Engineer: The target is HrpB1/HrpK, a type III secretion protein from Burkholderia. Its sequence is: MMELLTELPADAPAMAQAIIEHIEANELDEAEALLARMHDVYPETREVHVFAVTIALVRGRPHEAWQIVNGLPDDRAPELKAICLKVLDDPSWHGYATAHEDSTDPYVRLAMRRLLERD

The starting design is an 84-residue minibinder: MSRKEKIKEFGEFFFEKAKEIKEKLEKKSGKEAKRLAIGALHLLIGAIALFREAENLEEAFEELAELLAELIEEFVKEIEKEKQ

Predicted structure:
Amino acid sequence: MMELLTELPADAPAMAQAIIEHIEANELDEAEALLARMHDVYPETREVHVFAVTIALVRGRPHEAWQIVNGLPDDRAPELKAICLKVLDDPSWHGYATAHEDSTDPYVRLAMRRLLERD
Amino acid sequence: MSRKEKIKEFGEFFFEKAKEIKEKLEKKSGKEAKRLAIGALHLLIGAIALFREAENLEEAFEELAELLAELIEEFVKEIEKEKQ
């Protein structure tokens, strides 16, 4: 378990940069430890779930990624939920994406149609 | 700086990093390409979520939408390679 003995980055973007660098280098324990520290120092970043999901998926643990996103309210992050279901090869992924393909949110709509491979 | 402006700046940082990683992804293969594809796509999703929170989603729509479509295509390609 890595201790935070080094000087912490100066702000949330700098901490996020360091987390991204660890993920790129496949140093996932380090990324996870720094992510936990970022949430402690900058509590407002706790609403940023993409790092935890990314780390779980890169580890090859898509069930853990799903647990993270499945805990969110039904209308929160449908893109992440669909992605997790697709990585799991869960039979519901196609139906979930189809249910959102006409979303009023243009990014949700785009993401679902691309996942379904539709024009 | 207001809370929404700080959130917008954080989203812009994620967006720039997603673009940088996409460029790196284009030069990689195997497990590295999969790792970068996952990272870039989720950074962009994070950027969009932050812009949504900052109520600033409309100004960059065309650029964000194009990148999102590209990153989803790269992500799906990498996931499908592992099923073969």
């Amino acid at each position: 378990m890595m201790e935070l003995l080094t000087e912490l980055p100066a702000d949330a973007p700098a901490m996020a940069q360091a987390i991204i660098e660890h993920i790129e280098a496949n140093e996932l324990d380090e990324a996870e430890a720094l992510l936990a520290r970022m949430h402690d120092v900058y509590p407002e970043t706790r609403e940023v779930h993409v790092f935890a999901v990314t780390i779980a998926l890169v580890r090859g643990r898509p069930h853990e990624a799903w647990q993270i996103v499945n805990g969110l309210p039904d209308d929160r992050a449908p893109e992440l939920k669909a992605i997790c279901l697709k990585v799991l090869d869960d039979p519901s992924w196609h139906g979930y994406a189809t249910a959102h393909e006409d979303s009023t949110d243009p990014y949700v709509r785009l993401a679902m149609r691309r996942l379904l491979e539709r024009d | 700086m207001s809370r929404k402006e700080k959130i917008k700046e954080f989203g812009e940082f994620f967006f720039e990093k997603a673009k940088e990683i996409k460029e790196k992804l284009e030069k990689k293969s195997g497990k590295e390409a999969k790792r970068l594809a996952i990272g870039a796509l989720h950074l962009l999703i994070g950027a969009i979520a932050l812009f949504r929170e900052a109520e600033n989603l409309e100004e960059a729509f065309e650029e964000l939408a194009e990148l999102l479509a590209e990153l989803i295509e790269e992500f799906v390609k990498e996931i499908e390679k592992e099923k073969q």

Where does it sit?

Analyst: Its three helices cover a mostly helical site, where hydrophobic target residues such as Ile20, Phe51 and Ile83 lie alongside Tyr107 and charged ones such as Glu24, Asp105 and Arg114. Every structure and binding effect discussed here is computed, not measured.

Engineer: Call the best design so far the parent. The first mutant has the replacements Arg35Ser, Phe61Tyr and Ala65Leu. Binder Arg35 hydrogen-bonds to the backbone of target Ile23 and Glu24, Phe61 rests on target Pro106 and Tyr107, and Ala65 grazes target Tyr107 and Leu110. Keep it or drop it?

Analyst: Drop it; predicted binding suffers. Tyr61 keeps the same partners and Leu65 adds packing, but Ser35 only brushes target Val58. Losing arginine's hydrogen bonds probably outweighs the gain.

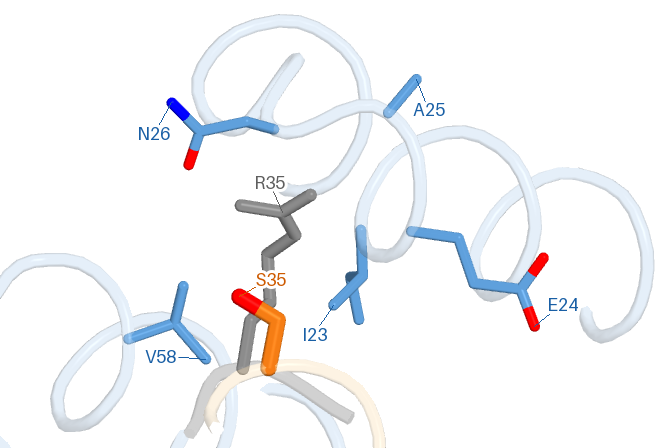
Arg35Ser beside target Ile23, Glu24, Asn26 and Val58, with the old side chain gray, the new one orange and target residues blue. Only one of the repeated predictions is pictured each time, with dashes for its possible hydrogen bonds; only those that persist from model to model count as bonds in the text.

Engineer: Binder Lys17 hydrogen-bonds to target Gln17, and Arg52 forms a salt bridge with target Asp105. What affinity change is expected from Lys17Thr with Arg52Thr?

Analyst: A large decrease. The mutant cannot be placed reliably on the target. Threonine is probably too short for either link, and it has no charge.

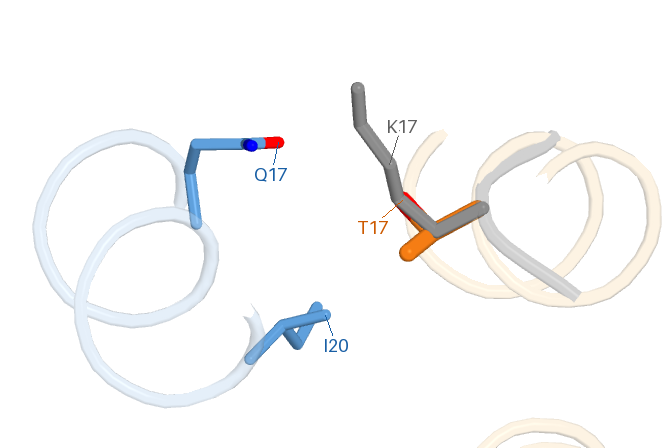
Lys17Thr, laid onto the parent's pose, near target Gln17 and Ile20.

Engineer: Next come Phe14Ile, Arg52Asn and Phe61Arg. Binder Phe14 lies against target Val48 and Phe51, while the other two meet target Asp105, Pro106 and Tyr107. In short, what is the expected effect?

Analyst: It is expected to diminish binding greatly. No dependable pose emerges. Removing two packed rings and a salt bridge may be too much, though their shares can't be separated.

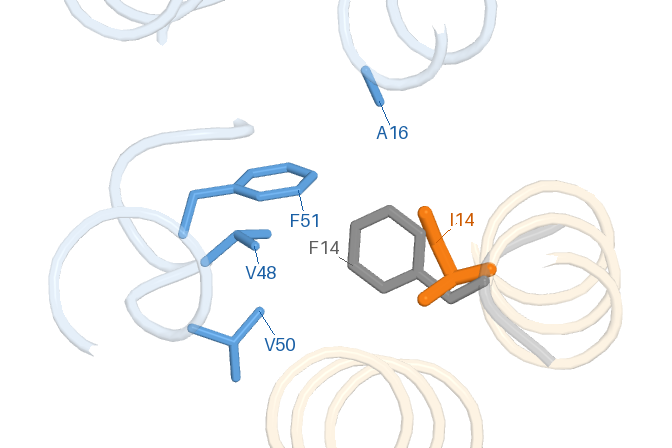
Phe14Ile, laid onto the parent's pose, near target Val48, Val50 and Phe51.

Engineer: Binder Leu57 and Phe61 both press on target Tyr107, and Leu57's backbone hydrogen-bonds to it. Is Leu57Gln with Phe61Ile an improvement over the parent?

Analyst: No, it's predicted to be a long step backward, with the binder's position uncertain. A polar glutamine and a smaller isoleucine plausibly cover that tyrosine less well.

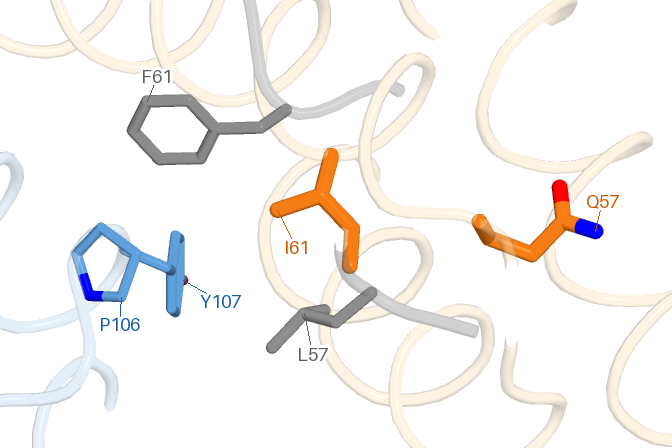
Phe61Ile and Leu57Gln with target Pro106 and Tyr107.

Engineer: Binder Phe13 covers target Pro13, Ala16 and Gln17, and Val76 touches target Lys86. Would you keep Phe13Tyr with Val76Leu?

Analyst: Drop it; modelled binding suffers badly. Leu76 gains target Leu115, but Tyr13 retains only target Gln17, and binder Glu80 loses its salt bridge to target Lys86. The added hydroxyl may suit the nonpolar patch poorly.

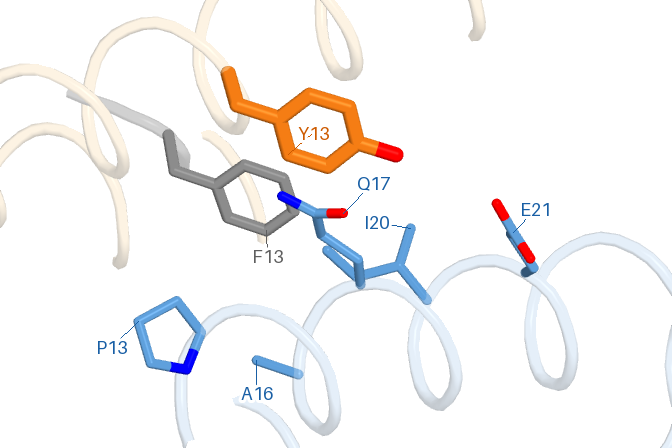
Phe13Tyr with target Pro13, Ala16, Gln17 and Ile20.

Engineer: Consider Phe10His, Phe13Val and Ala60Val. The two rings span target Ala12, Pro13, Ala16 and Gln17, and Ala60 skims target Tyr107. How should affinity change?

Analyst: A steep fall is predicted, and no trustworthy complex results. That patch probably needs broad hydrophobic faces, which polar histidine and small valine don't supply.

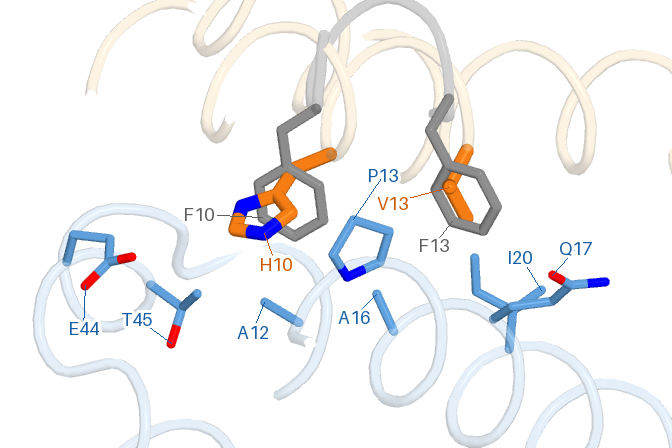
Phe10His and Phe13Val with target Ala12, Pro13, Ala16 and Gln17.

Engineer: Binder Ile48 and Phe61 contact target Tyr107, and Val76 meets target Lys86. What effect should Ile48Val, Phe61Ile and Val76Ile have?

Analyst: They are expected to weaken binding sharply. The binder shifts, and none of the new residues holds a steady contact. Losing the ring at 61 is one possible cause, but it isn't isolated.

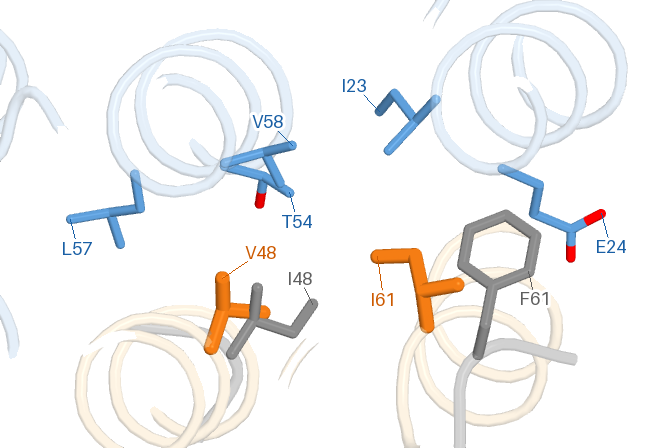
Phe61Ile and Ile48Val, with the parent laid onto the new pose, and target Ile23, Glu24, Thr54, Leu57 and Val58.

Engineer: Binder Leu36 leans on target Glu24, and Ile72 sits among target Ala111, Arg114 and Leu115. Does Leu36Phe with Ile72Thr improve on the parent?

Analyst: No, it's a large computed setback. The pose moves, leaving Phe36 hardly touching target Glu24 and Thr72 just reaching target Ala111. Threonine may be too small and polar there, and phenylalanine too bulky at 36.

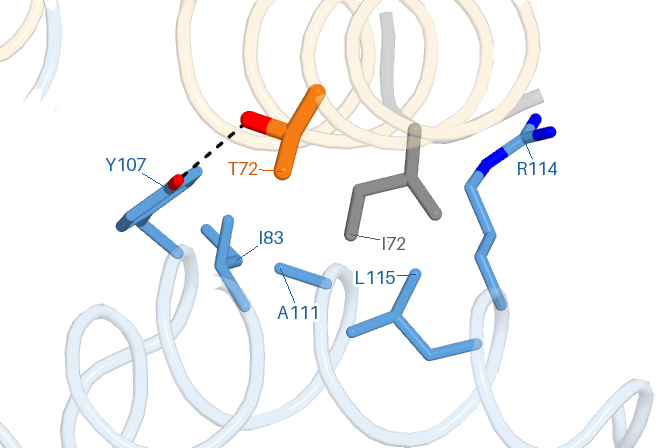
Ile72Thr with target Ala111, Arg114 and Leu115.

Engineer: At target Tyr107, binder Leu57 supplies packing and a backbone hydrogen bond, and Ala60 a glancing touch. Keep or drop Leu57Phe with Ala60Ile?

Analyst: Drop it; predicted binding declines. Phe57 still meets the tyrosine but loses the hydrogen bond, and Ile60 has no lasting contact. The extra bulk may disturb the local fit.

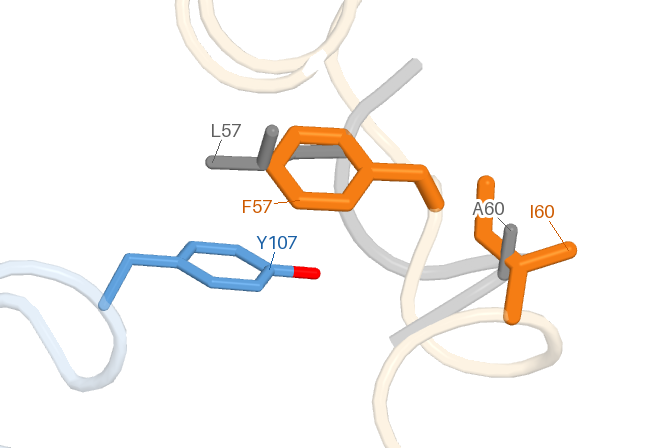
Leu57Phe and Ala60Ile with target Tyr107.

Engineer: What is the expected affinity change for Phe14Leu with Arg52Phe? Those alter the ring on target Val48 and Phe51 and the partner of target Asp105.

Analyst: A large decrease, with no credible pose. Phenylalanine cannot form the salt bridge, and leucine may fill the ring's space poorly.

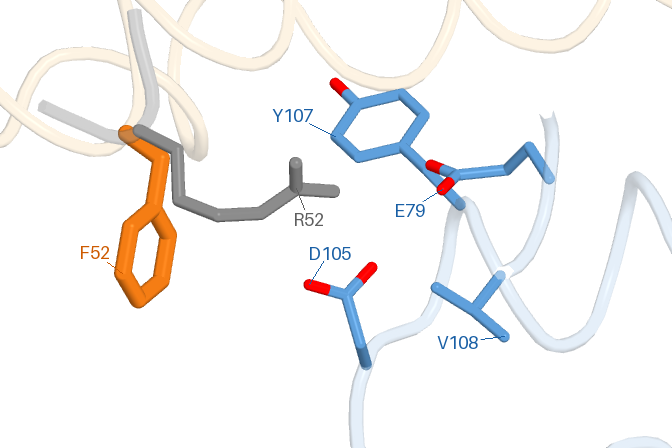
Arg52Phe, laid onto the parent's pose, near target Glu79, Asp105 and Tyr107.

Engineer: Binder Phe10 covers target Ala12, Pro13 and Ala16, while Arg52 and Glu80 pair with target Asp105 and Lys86. Briefly, what should Phe10Asn, Arg52Tyr and Glu80Ser do?

Analyst: They are expected to diminish binding. The binder docks differently: Asn10 hydrogen-bonds to target Arg114, Tyr52 lies on target Leu57 and Pro62, and Ser80 has no steady partner. These contacts apparently don't repay the lost ones.

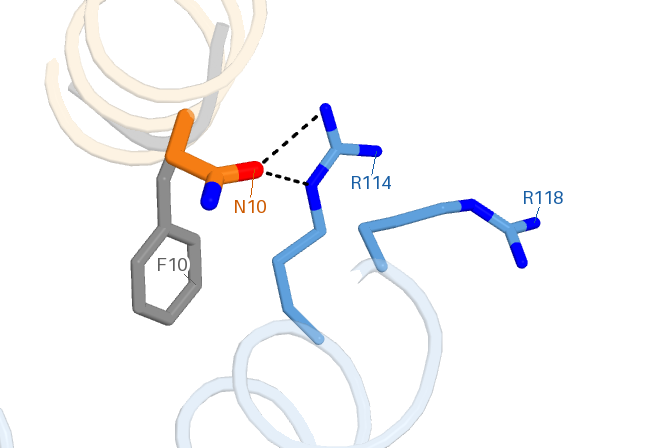
Phe10Asn, with the parent laid onto the new pose, near target Arg114 and Arg118.

Engineer: Binder Leu44 has no stable target contact, and Ile48 touches target Tyr107. Is Leu44Asn with Ile48Val an improvement?

Analyst: Yes, a predicted improvement, and it becomes the parent. Asn44 hydrogen-bonds to target Tyr107 while Val48 stays against it. Binder Ile45 joins the packing on that tyrosine as Leu57 and Leu64 leave it. The new hydrogen bond is a likely contributor, though the smaller valine may also help.

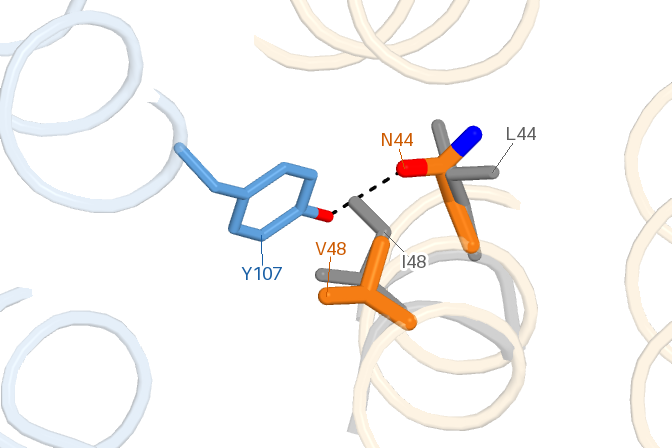
Ile48Val and Leu44Asn with target Tyr107.

Engineer: Binder Ile45 now touches target Val50, Glu79, Leu80 and Tyr107, with a backbone hydrogen bond to the last. Val76 still meets target Lys86. Would you keep Ile45Leu with Val76Ala?

Analyst: Drop it; computed binding suffers heavily. Leu45 loses target Val50 and the hydrogen bond, and Ala76 scarcely reaches target Lys86. Branching may matter at 45, and size at 76.

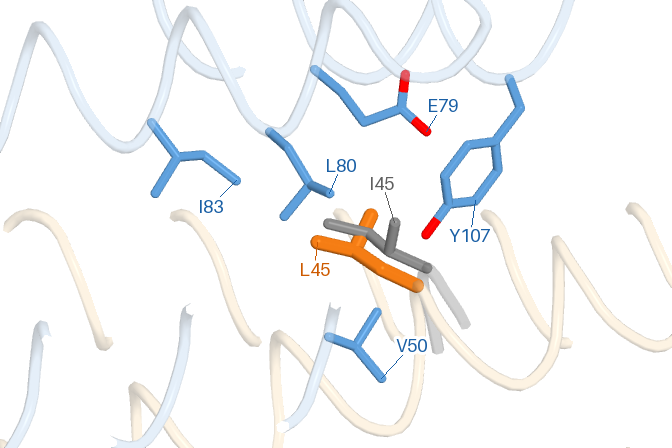
Ile45Leu with target Val50, Glu79, Leu80 and Tyr107.

Engineer: In this parent, Phe13 lies on target Ala16, Gln17 and Ile20, and Leu50 brushes target Val48. What happens to affinity with Phe13Tyr and Leu50Gln?

Analyst: A large drop is predicted, and the placement is unreliable. Both add polarity beside nonpolar surface, which may be the cost. Tyr13 again appears in a losing mutant, but again not alone.

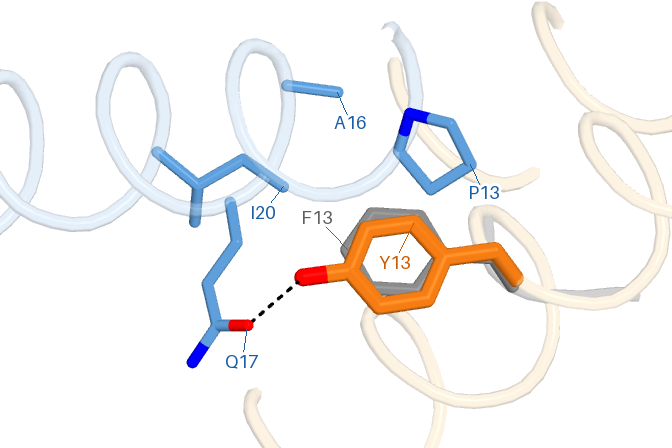
Phe13Tyr with target Pro13, Ala16, Gln17 and Ile20.

Engineer: Binder Lys24 makes a salt bridge with target Glu24, and Leu43 nestles against target Ile20 and Phe51. What is the expected effect of Lys24Tyr with Leu43Ile?

Analyst: Much weaker binding is expected. There is no convincing complex to inspect, but tyrosine gives up the charge pair, and isoleucine's different branching may spoil the fit.

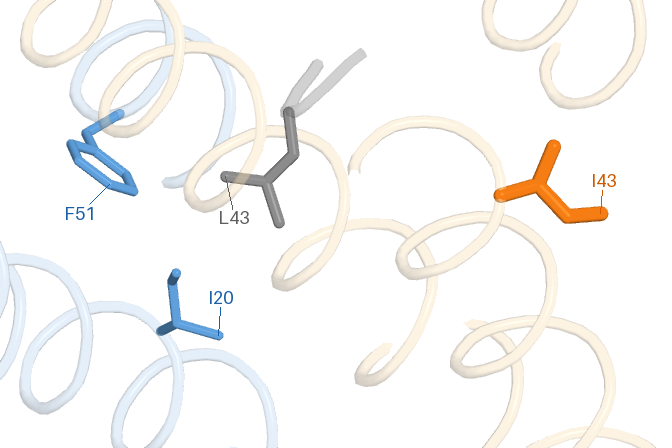
Leu43Ile, laid onto the parent's pose, near target Ile20 and Phe51.

Engineer: Binder Gly39 only grazes target Thr54, and Glu73 and Glu82 have no steady target partners. Do Gly39Leu, Glu73Asp and Glu82Ala improve on the parent?

Analyst: Yes, modelled binding improves, and all three pass into the new parent. Leu39 fits against target Ile23 and Thr54, Asp73 forms salt bridges with target Arg114 and Arg118, and Ala82 makes no steady contact. Filling a gap and pairing charges could each help, even though binder Glu80 loses its bridge to target Lys86.

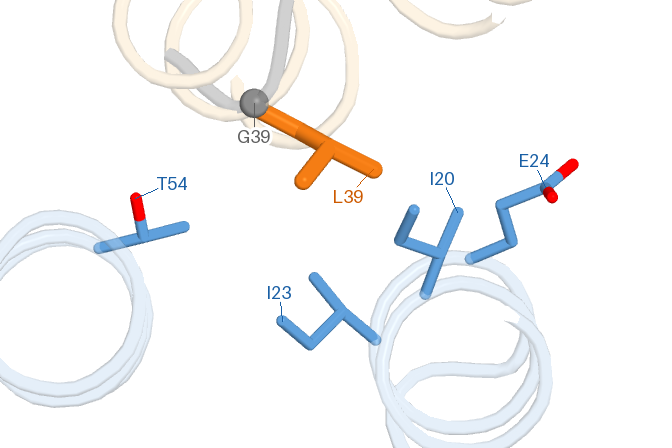
Gly39Leu with target Ile20, Ile23, Glu24 and Thr54.

Engineer: Binder Phe10 now contacts target Ala12, Pro13, Ala16 and Thr45, and Ile38 contacts target Thr54, Leu57 and Val58. Keep or drop Phe10Tyr with Ile38Met?

Analyst: Drop it; predicted binding suffers. Tyr10 loses target Ala16 and Thr45, and Met38 loses target Thr54. The hydroxyl and the more flexible methionine probably sit less snugly.

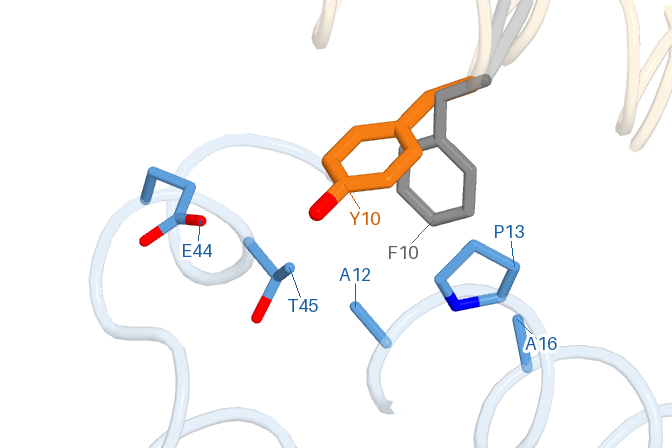
Phe10Tyr with target Ala12, Pro13, Ala16 and Thr45.

Engineer: Binder Arg35 still bonds to the backbone of target Ile23 and Glu24, Phe61 covers target Pro106 and Tyr107, and Phe75 meets target Ile83 and Val87. What affinity change is expected from Arg35Gln, Phe61Tyr and Phe75Tyr?

Analyst: A decrease. Both tyrosines keep the packing, and Tyr61 adds a hydrogen bond to the backbone of target Pro106, but Gln35 retains only target Val58. As with serine, the missing arginine bonds are the likeliest cost.

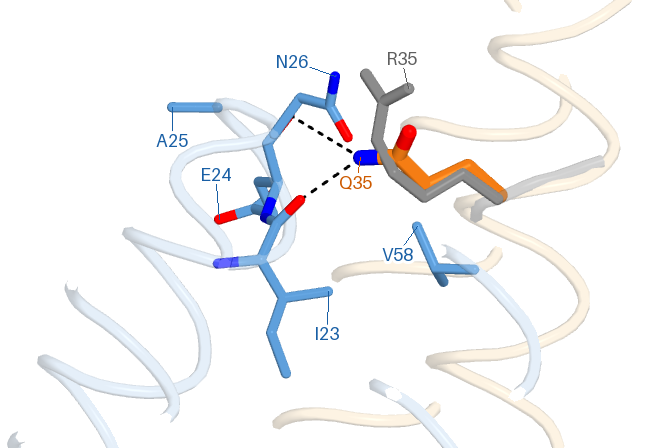
Arg35Gln with target Ile23, Glu24, Asn26 and Val58.

Engineer: Which design is best overall?

Analyst: The one carrying Gly39Leu, Leu44Asn, Ile48Val, Glu73Asp and Glu82Ala. It is predicted to bind far better than the start, with a confidently modelled interface. Its sequence is: MSRKEKIKEFGEFFFEKAKEIKEKLEKKSGKEAKRLAILALHLNIGAVALFREAENLEEAFEELAELLAELIDEFVKEIEKAKQ

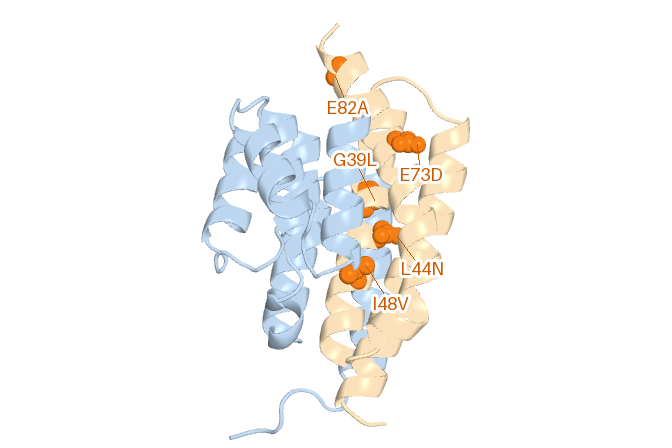
The whole final complex, with the target pale blue, the binder pale orange and side chains that differ from the start as orange spheres.

Engineer: What does this target want from a binder?

Analyst: The replacements come in groups, so individual preferences are inferences. On the binder's first helix, the predictions favor phenylalanines at 10, 13 and 14 over largely nonpolar surface, with Lys17 and Lys24 reaching target Gln17 and Glu24.

On the second, they favor arginine at 35 for the target backbone and at 52 for target Glu79 and Asp105, with closely fitting aliphatic residues between them: Ile38, Leu39, Leu43 and Ile45. Target Tyr107 is best served by a hydrogen bond from binder Asn44 and packing from Val48 and the third helix's Phe61. Farther along that helix, they favor hydrophobic Ile72 and an acidic Asp73 facing target Arg114 and Arg118.

They disfavor replacing the binder's two interface arginines, shrinking its packed side chains, or adding hydroxyls to the rings at 10 and 13. Both improving mutants keep those arginines and rings, and make new contacts from positions that previously had little or none.